The target was a DUF1540 domain-containing protein from Candidatus Firestonebacteria.

Target sequence: MKETMIKDCIFESCSYNENKKCQASTVNVGDGNHPRCDTFVAGKIKVKGGDSKTAGRVGVCKVKKCSHNVSLRCTAGVIDMGFHEKHPDCLTFYAE

Starting minibinder sequence: NKYTEEEAQRKFAGDKKLKLEFKKLGLKDSVAQVTIDMVIQLYFKKGEDGIKEVIEYQVEVLKEEGKEEAAKKVAEIIKNFSKRLIKLLN

The predicted pose of the binder on its target:
């Protein structure tokens, strides 16, 4: 029952980012097969959603090519979000 | 209030009605969800002045993105969501 969490996200311009920690209650990953954060929203107003103790958990990951993806759920335990082509992407993505 | 901020956030997380209205405007689910979170957070902090602040902010953001039709309609949509929030809390 333990969901994969986001350790760090360098995109401090995101409304959900506070000190490199994601405050969104659920983060979705995937834009087609690309491991892009689908929850990112650039903004000046900082917000958080849900329980602060469990914030930044991964919900659905659409990147089926990722070895950590099992039935649209991430099994990595923890991921990092970082820069790729000017957008936050999952850096933990791994495909064989 | 009957609910804490966190309880209200959980209750309205992924609110289907708001997400549908934003989709009709061409706005992503992520924009709808952040709007839900902003309305709840600012209402708990500032009451109805917080809701006004979210409306003004989202209208300005949509105008800056060239989404004028969405900007014209988003105020009413946020006001209607806010009424549901206030009703739940009282």
């Amino acid at each position: 029952m333990k969901e994969t969490m986001i350790k760090d996200c360098i995109f401090e311009s995101c409304s959900y980012n506070e000190n490199k920690k994601c405050q969104a209650s659920t983060v979705n990953v995937g834009d087609g097969n690309h491991p892009r954060c689908d929850t990112f929203v650039a903004g000046k107003i900082k917000v958080k959603g849900g329980d602060s103790k469990t914030a930044g958990r991964v919900g659905v990951c659409k990147v089926k090519k990722c070895s950590h993806n099992v039935s649209l759920r991430c099994t990595a335990g923890v991921i990092d979000m970082g820069f790729h082509e000017k957008h936050p992407d999952c850096l933990t993505f791994y495909a064989e | 209030n009957k609910y804490t901020e966190e309880e209200a956030q959980r209750k309205f997380a992924g609110d289907k009605k708001l997400k549908l209205e934003f989709k009709k405007l061409g706005l992503k689910d992520s924009v709808a969800q952040v709007t839900i979170d902003m309305v709840i957070q600012l209402y708990f902090k500032k009451g109805e002045d917080g809701i006004k602040e979210v409306i003004e902010y989202q209208v300005e953001v949509l105008k800056e993105e060239g989404k004028e039709e969405a900007a014209k309609k988003v105020a009413e949509i946020i006001k209607n969501f806010s009424k549901r929030l206030i009703k739940l809390l009282n």

All structures were computed, and the effect of each change was inferred from those predictions rather than measured.

The first step was Glu53Tyr, in helix 4 of the binder, where the glutamate had made no steady contact with the target. Predicted affinity was essentially unchanged. The tyrosine ring reached target Ile45, but this added contact was apparently worth little, and the starting design remained the template.

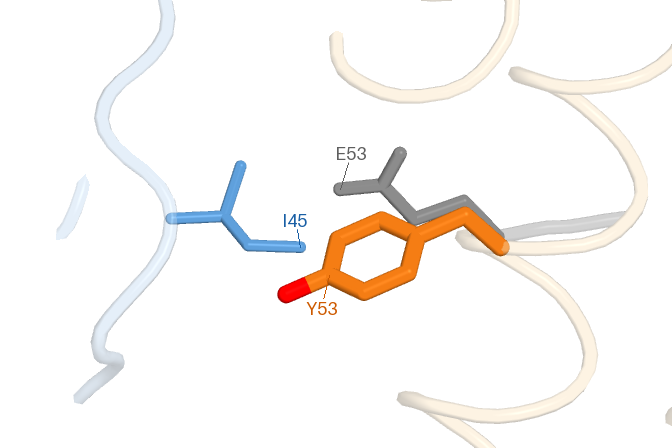
Glu53Tyr beside target Ile45, with the old side chain in gray, the new one in orange and target residues in blue. Only one of the repeated predictions is pictured each time, with dashes for its possible hydrogen bonds; only those that persist from model to model count as bonds in the text.

Gln9Lys altered a residue in helix 1 that had hydrogen-bonded to the backbone of target Lys48 and Gly50. Predicted affinity increased, and the variant became the template. The lysine kept the bond to Lys48 and lay against Gly50, as did the binder's neighboring Arg10. Glycine leaves the main chain exposed, so a long side chain that could both rest on the loop and donate a hydrogen bond probably suited this surface.

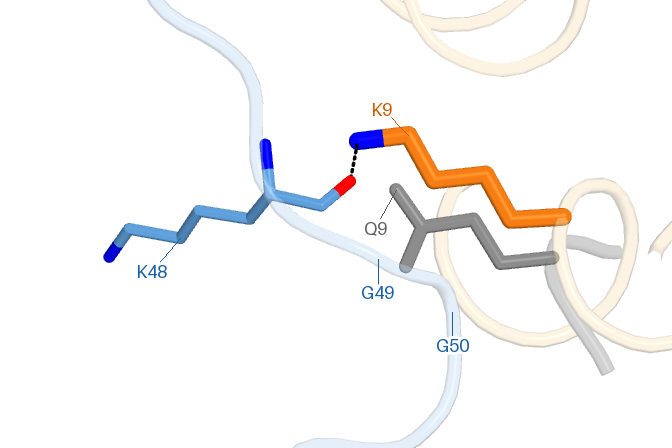
Gln9Lys with target Lys48, Gly49 and Gly50.

Glu53Tyr was then made on the new template, where Glu53 still had no steady partner. By the model, binding was about as likely as before. The ring again settled on target Ile45 to no clear benefit, and the change was set aside.

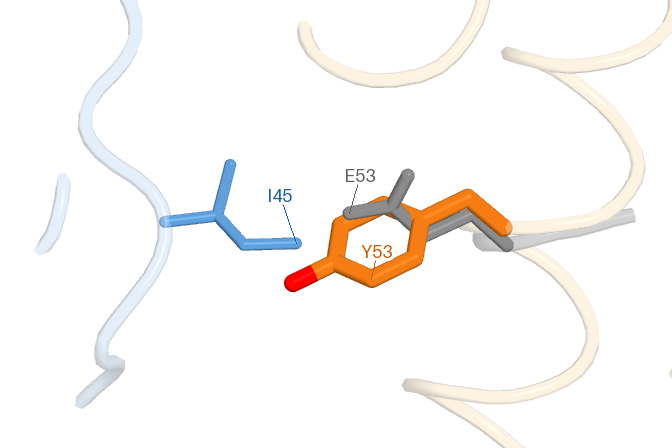
Glu53Tyr with target Ile45.

Ala32Ile enlarged a residue in helix 3 that had no lasting contact with the target. Predicted affinity held level, and the template stayed. The isoleucine did not engage the target either. Nearby contacts shifted, with binder Val31 meeting target Val41 and binder Asp37 no longer packing on target Tyr16, but the gains and losses seemed to cancel.

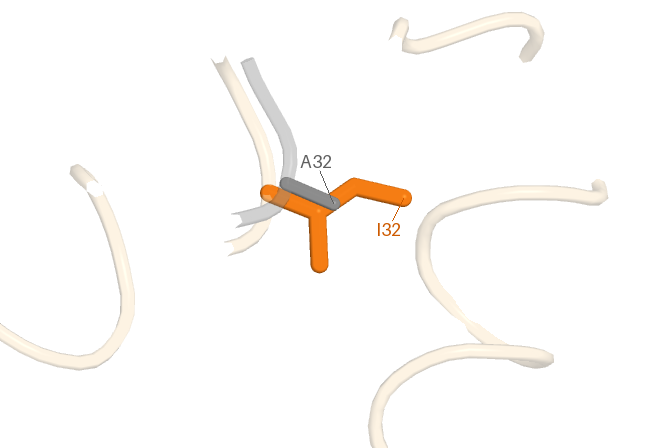
Ala32Ile, with no target residue close enough to be drawn.

The next step, Gln41Leu, replaced a helix 3 residue that had hydrogen-bonded to the backbone of target Lys46 and Lys48 and rested on Val47. The variant was less likely to bind, by the model, and was dropped. Leucine only grazed Lys46 and Val47. Although similar to glutamine in size, it has no amide, and it probably left the loop's polar backbone without a partner.

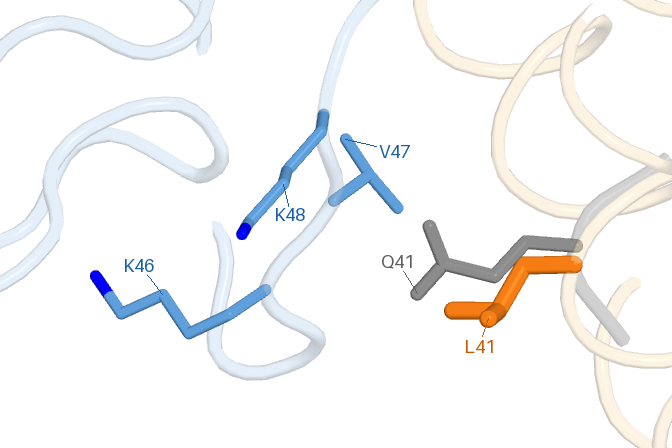
Gln41Leu with target Lys46, Val47 and Lys48.

In helix 4, Tyr57Glu exchanged a ring that had lain on target Ile45 and hydrogen-bonded to the backbone of Lys44. Predicted affinity hardly moved, so the tyrosine was retained. The glutamate packed against both target residues and bonded to their backbone, while binder Glu60 formed a salt bridge with Lys44. These polar contacts may have made up for the missing ring.

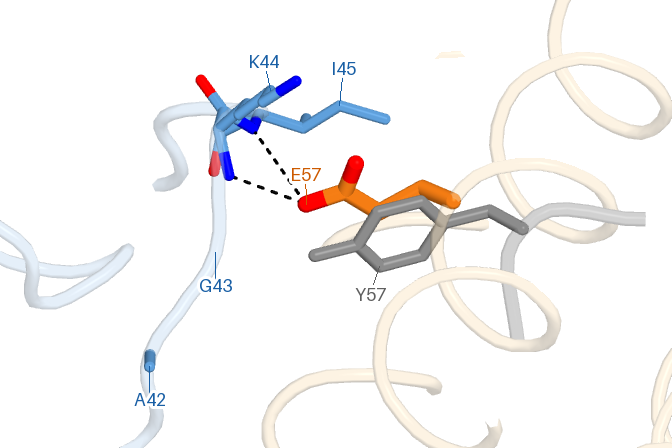
Tyr57Glu with target Gly43, Lys44 and Ile45.

One step combined Glu6Asp, Glu53Tyr, Glu56Lys and Glu68Leu. Glu6, in helix 1, had touched target Gly50 and hydrogen-bonded to Ser52, while the others, in helices 4 and 5, had no steady target contacts. The model showed an increase in predicted affinity, and all four changes entered the template.

Asp6 still touched Gly50 and bonded to Ser52, Tyr53 lay on target Ile45, and Lys56 and Leu68 made no steady contact. Binder Lys9 now also packed along target Lys48 and Gly49. The shorter acid may have let helix 1 fit the loop more closely, but this step alone could not assign the credit.

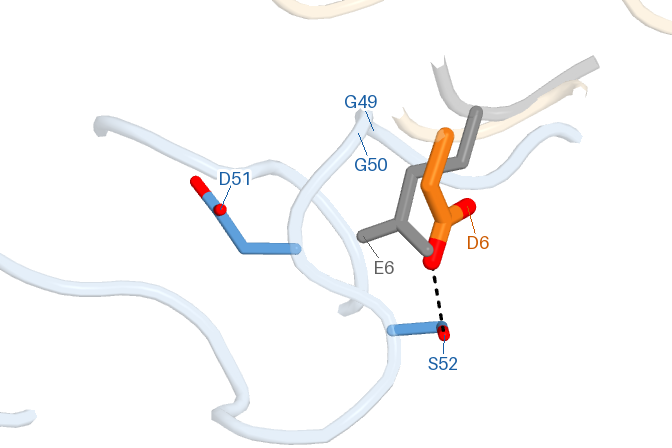
Glu6Asp with target Gly49, Gly50, Asp51 and Ser52.

Gln41Thr shortened the binder side chain that bonded to the backbone of target Lys46 and Lys48. Predicted affinity decreased sharply, and the glutamine stayed. Threonine barely reached target Val47 and made neither bond, and binder Lys9 and Val34 also lost some packing. Polarity was evidently not enough without the length to reach the loop.

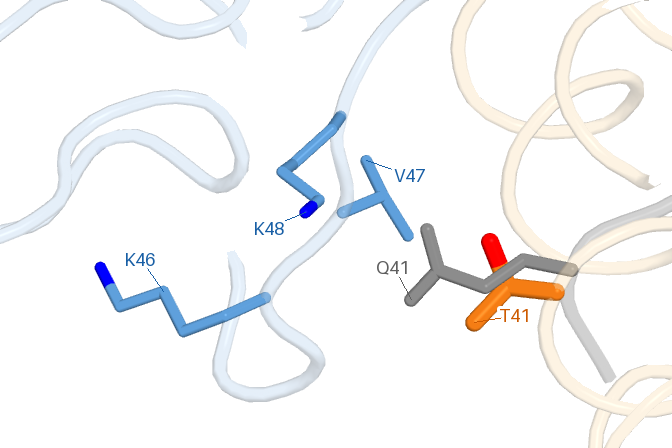
Gln41Thr with target Lys46, Val47 and Lys48.

Arg10Val came next, in helix 1. The arginine had packed on target Gly50, bonded to its backbone and formed a salt bridge with Asp51. The model judged this variant less likely to bind, and it was not kept. Valine preserved only the packing, and binder Asp6 and Lys9 lost contacts too. The charged, hydrogen-bonding tip of arginine probably helped hold this part of the loop against the helix.

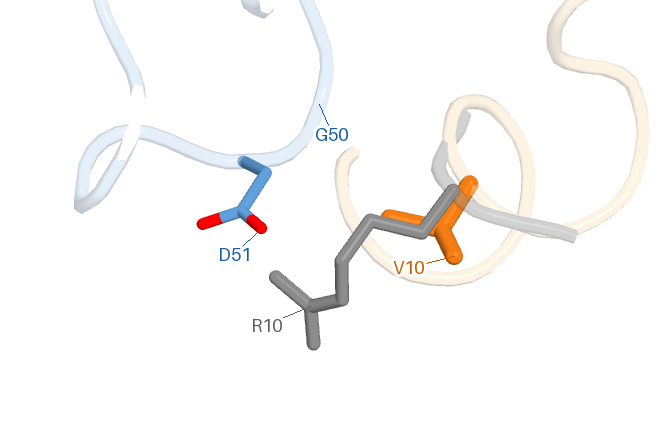
Arg10Val with target Gly50 and Asp51.

Asp6Glu, Asp29Glu, Gln41Lys and Tyr53Glu were made together. Asp6 had contacted target Gly50 and Ser52, Asp29 had brushed Asn28, Gln41 had held the backbone of Lys46 and Lys48, and Tyr53 had covered Ile45. Predicted affinity fell, leaving the template as it was.

Glu6 sat close to the like charge of target Asp51, which lost its salt bridge with binder Arg10. Lys41 bonded only to Lys46, and neither Glu29 nor Glu53 had a steady partner. Several of these effects could have contributed.

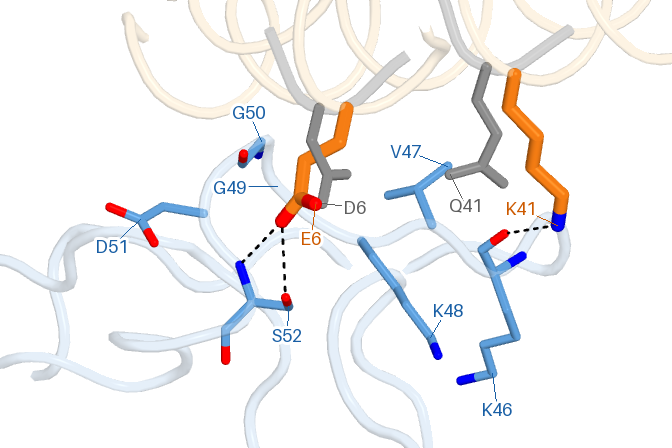
Asp6Glu and Gln41Lys with the target loop from Lys46 to Ser52.

In helix 3, Asp37Leu replaced an acid that had hydrogen-bonded to target Tyr16 and packed on Val47. A decrease in predicted affinity followed, and the change was discarded. Leucine packed on both residues but could not form the hydrogen bond, and binder Asp6 lost its hold on the target loop. Extra nonpolar contact seemed a poor substitute for a small polar group here.

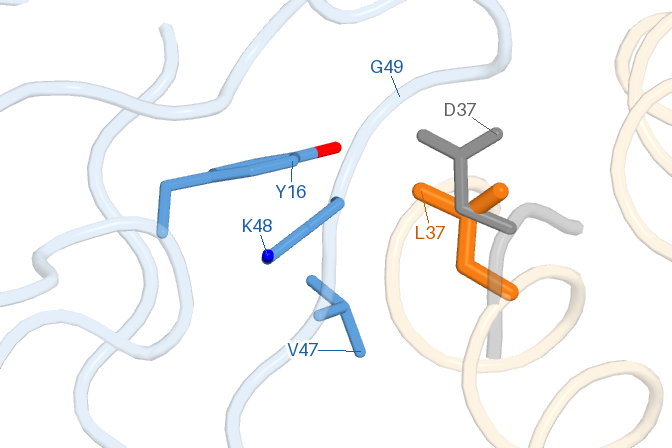
Asp37Leu with target Tyr16, Val47, Lys48 and Gly49.

Asp37Gln put a longer, neutral side chain at the same site between target Tyr16 and Val47. By the model, the variant was much less likely to bind, so Asp37 remained. Glutamine still bonded to Tyr16 but left Val47, and binder Gln33 lost its bonds to target Tyr16 and Thr26. A hydrogen bond from position 37 was therefore not sufficient. Aspartate's compactness or charge probably mattered, since both replacements were larger and neutral.

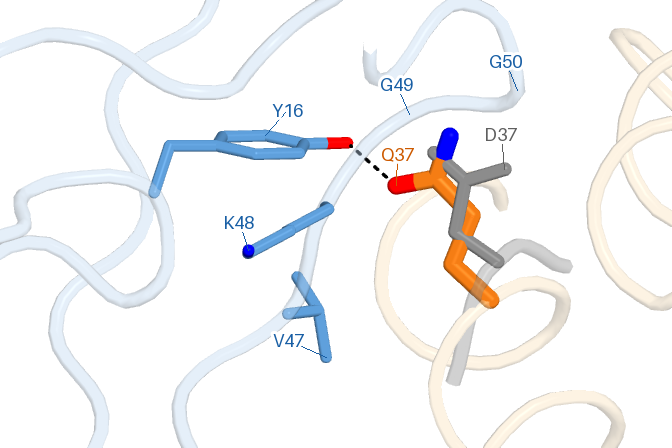
Asp37Gln with target Tyr16 and the loop from Val47 to Gly50.

Asp6Phe placed an aromatic ring where the binder's aspartate had touched target Gly50 and bonded to Ser52. Predicted affinity declined, and the template was unchanged. The ring lay on Gly50 and Asp51 without bonding to Ser52, while binder Arg10 lost its contacts with both Gly50 and Asp51. The bulky ring appeared to have displaced a more useful neighbor.

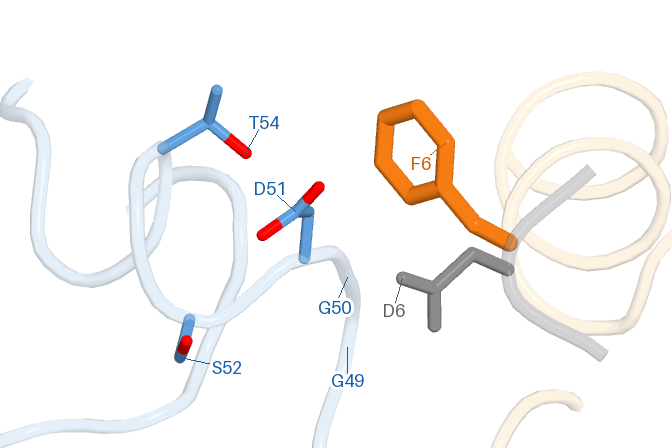
Asp6Phe with target Gly49, Gly50, Asp51 and Ser52.

Gln33Val altered a helix 3 residue that had bonded to the backbone of target Thr26 and, through its own backbone, to Tyr16. Binding became less likely in the model, and the change was rejected. Valine made only glancing contact with Tyr16, and binder Val34 lost its backbone bond to that residue. A short, branched side chain could not reach Thr26 and may also have shifted the helix against Tyr16.

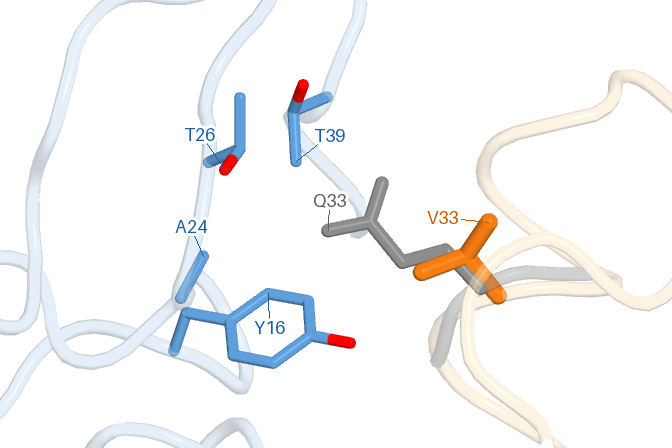
Gln33Val with target Tyr16, Ala24, Thr26 and Thr39.

Lys9Glu, Gln33Met, Val34Ile and Asp37Ser formed the following step. Lys9 had lain along target Lys48 to Gly50. The other three had all hydrogen-bonded to target Tyr16, with Gln33 also reaching Thr26, Val34 packing on Val41, and both Val34 and Asp37 touching Val47.

Predicted affinity dropped steeply, and none of the changes was kept. The model could not place the binder with confidence, so no new contacts could be described. Disturbing two parts of the interface at once was a plausible cause, though no single change could be blamed.

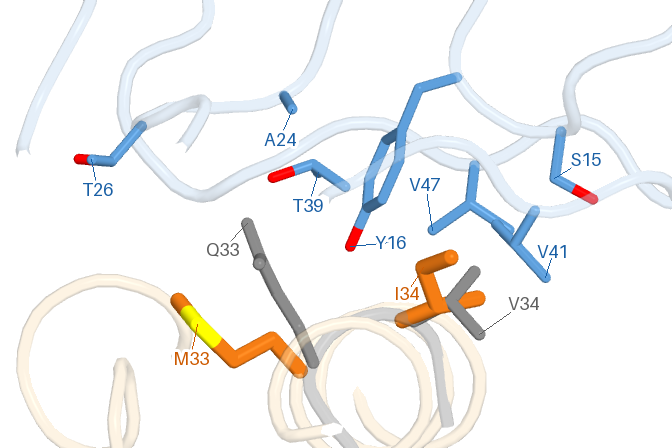
Val34Ile and Gln33Met, with the variant laid onto the earlier design's pose, near target Tyr16, Thr26, Val41 and Val47.

Tyr57Glu was tried on the current template, where the tyrosine still packed on target Ile45 and bonded to the backbone of Lys44. This time predicted affinity decreased, and Tyr57 stayed. The glutamate touched Ile45 but formed none of the backbone bonds seen earlier, and binder Glu60 gained no salt bridge. Contacts from helix 1 also thinned. Glutamate seemed able to replace the ring only when it found compensating polar partners.

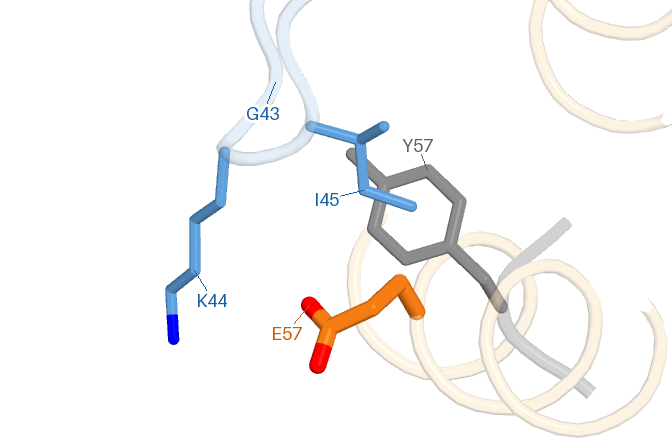
Tyr57Glu with target Gly43, Lys44 and Ile45.

Another step joined Asp6Asn, Asp29Asn, Asp37His and Tyr57Ile. Asp6, Asp37 and Tyr57 had hydrogen-bonded to target Ser52, Tyr16 and Lys44, respectively, while Asp29 had scarcely touched Asn28. The combination was far less likely to bind, by the model, and was abandoned.

Asn6 and Ile57 kept their packing but lost their hydrogen bonds, and Asn29 had no steady contact. His37 still bonded to Tyr16 and extended to target Gly49, while binder Lys9 lost its packing along the loop. Crowding by histidine would fit the other results at position 37, but it was not isolated here.

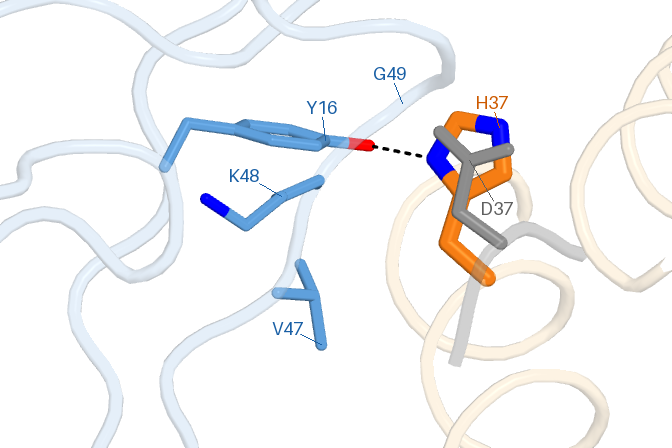
Asp37His with target Tyr16, Val47, Lys48 and Gly49.

Asp6Glu was then made alone, lengthening the binder acid that met target Gly50 and Ser52. Predicted affinity went down, so the aspartate was kept. Glutamate preserved both contacts, but binder Arg10 lost its salt bridge to target Asp51 and binder Lys9 its packing on Lys48. This reversal suggested that Glu6Asp had contributed to the earlier gain, probably by leaving room for its neighbors.

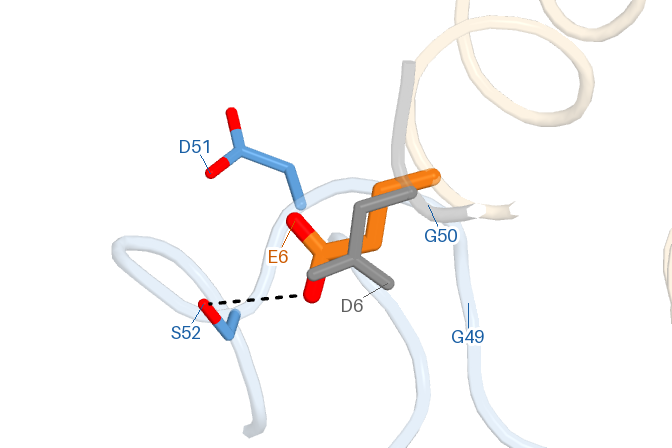
Asp6Glu with target Gly49, Gly50, Asp51 and Ser52.

Lys45Glu, Lys56Glu, Phe81Met and Leu89Ala changed binder residues in helices 3 to 5, none of which had steady contact with the target. The variant had lower predicted affinity and was not carried forward. The new residues made no steady contact either, yet the Asp6 bond to target Ser52 and the Arg10 salt bridge to target Asp51 disappeared. The contacts did not explain why, though altered charge or internal packing may have acted indirectly.

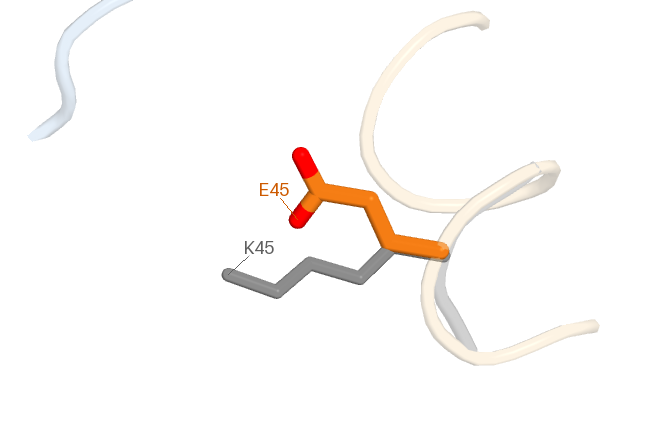
Lys45Glu, with no target residue close enough to be drawn.

The best design was thus the template carrying Glu6Asp, Gln9Lys, Glu53Tyr, Glu56Lys and Glu68Leu. Its predicted affinity was far higher than that of the starting design, and its interface was modelled with confidence.

Final sequence: NKYTEDEAKRKFAGDKKLKLEFKKLGLKDSVAQVTIDMVIQLYFKKGEDGIKYVIKYQVEVLKEEGKLEAAKKVAEIIKNFSKRLIKLLN

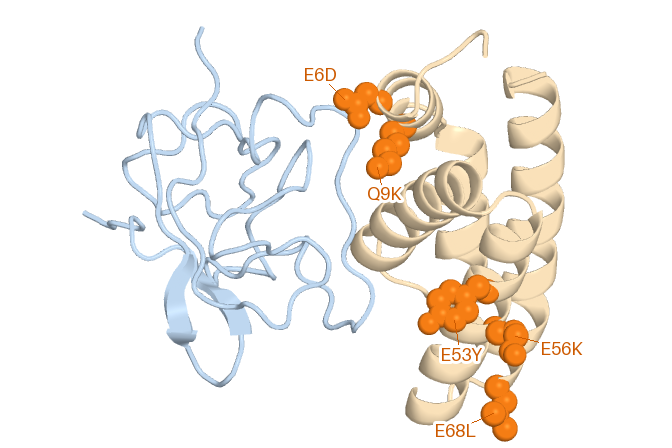
The final complex, with the target in pale blue, the binder in pale orange and the side chains that differ from the start as orange spheres.

The predictions favored a binder that followed the target loop from Lys44 to Ser52, pairing with its exposed backbone while also engaging Tyr16. In helix 1, this meant a short acid at position 6 for target Ser52, a lysine at 9 along Lys48 to Gly50, and an arginine at 10 for Gly50 and Asp51. In helix 3, it meant glutamines at 33 and 41, long enough to reach the target backbone, and a compact aspartate at 37 against target Tyr16.

Binder Val34 and Met38 supplied nonpolar packing around target Val41, Ile45 and Val47, and binder Lys28 paired with target Asp38, though none was tested alone. Tyrosine was the more dependable choice at position 57, whereas Tyr53 on its own added no clear benefit. The predictions disfavored trading the hydrogen-bonding side chains for nonpolar ones, shortening Gln41, and enlarging position 6 or 37, even when the new residue made contacts of its own.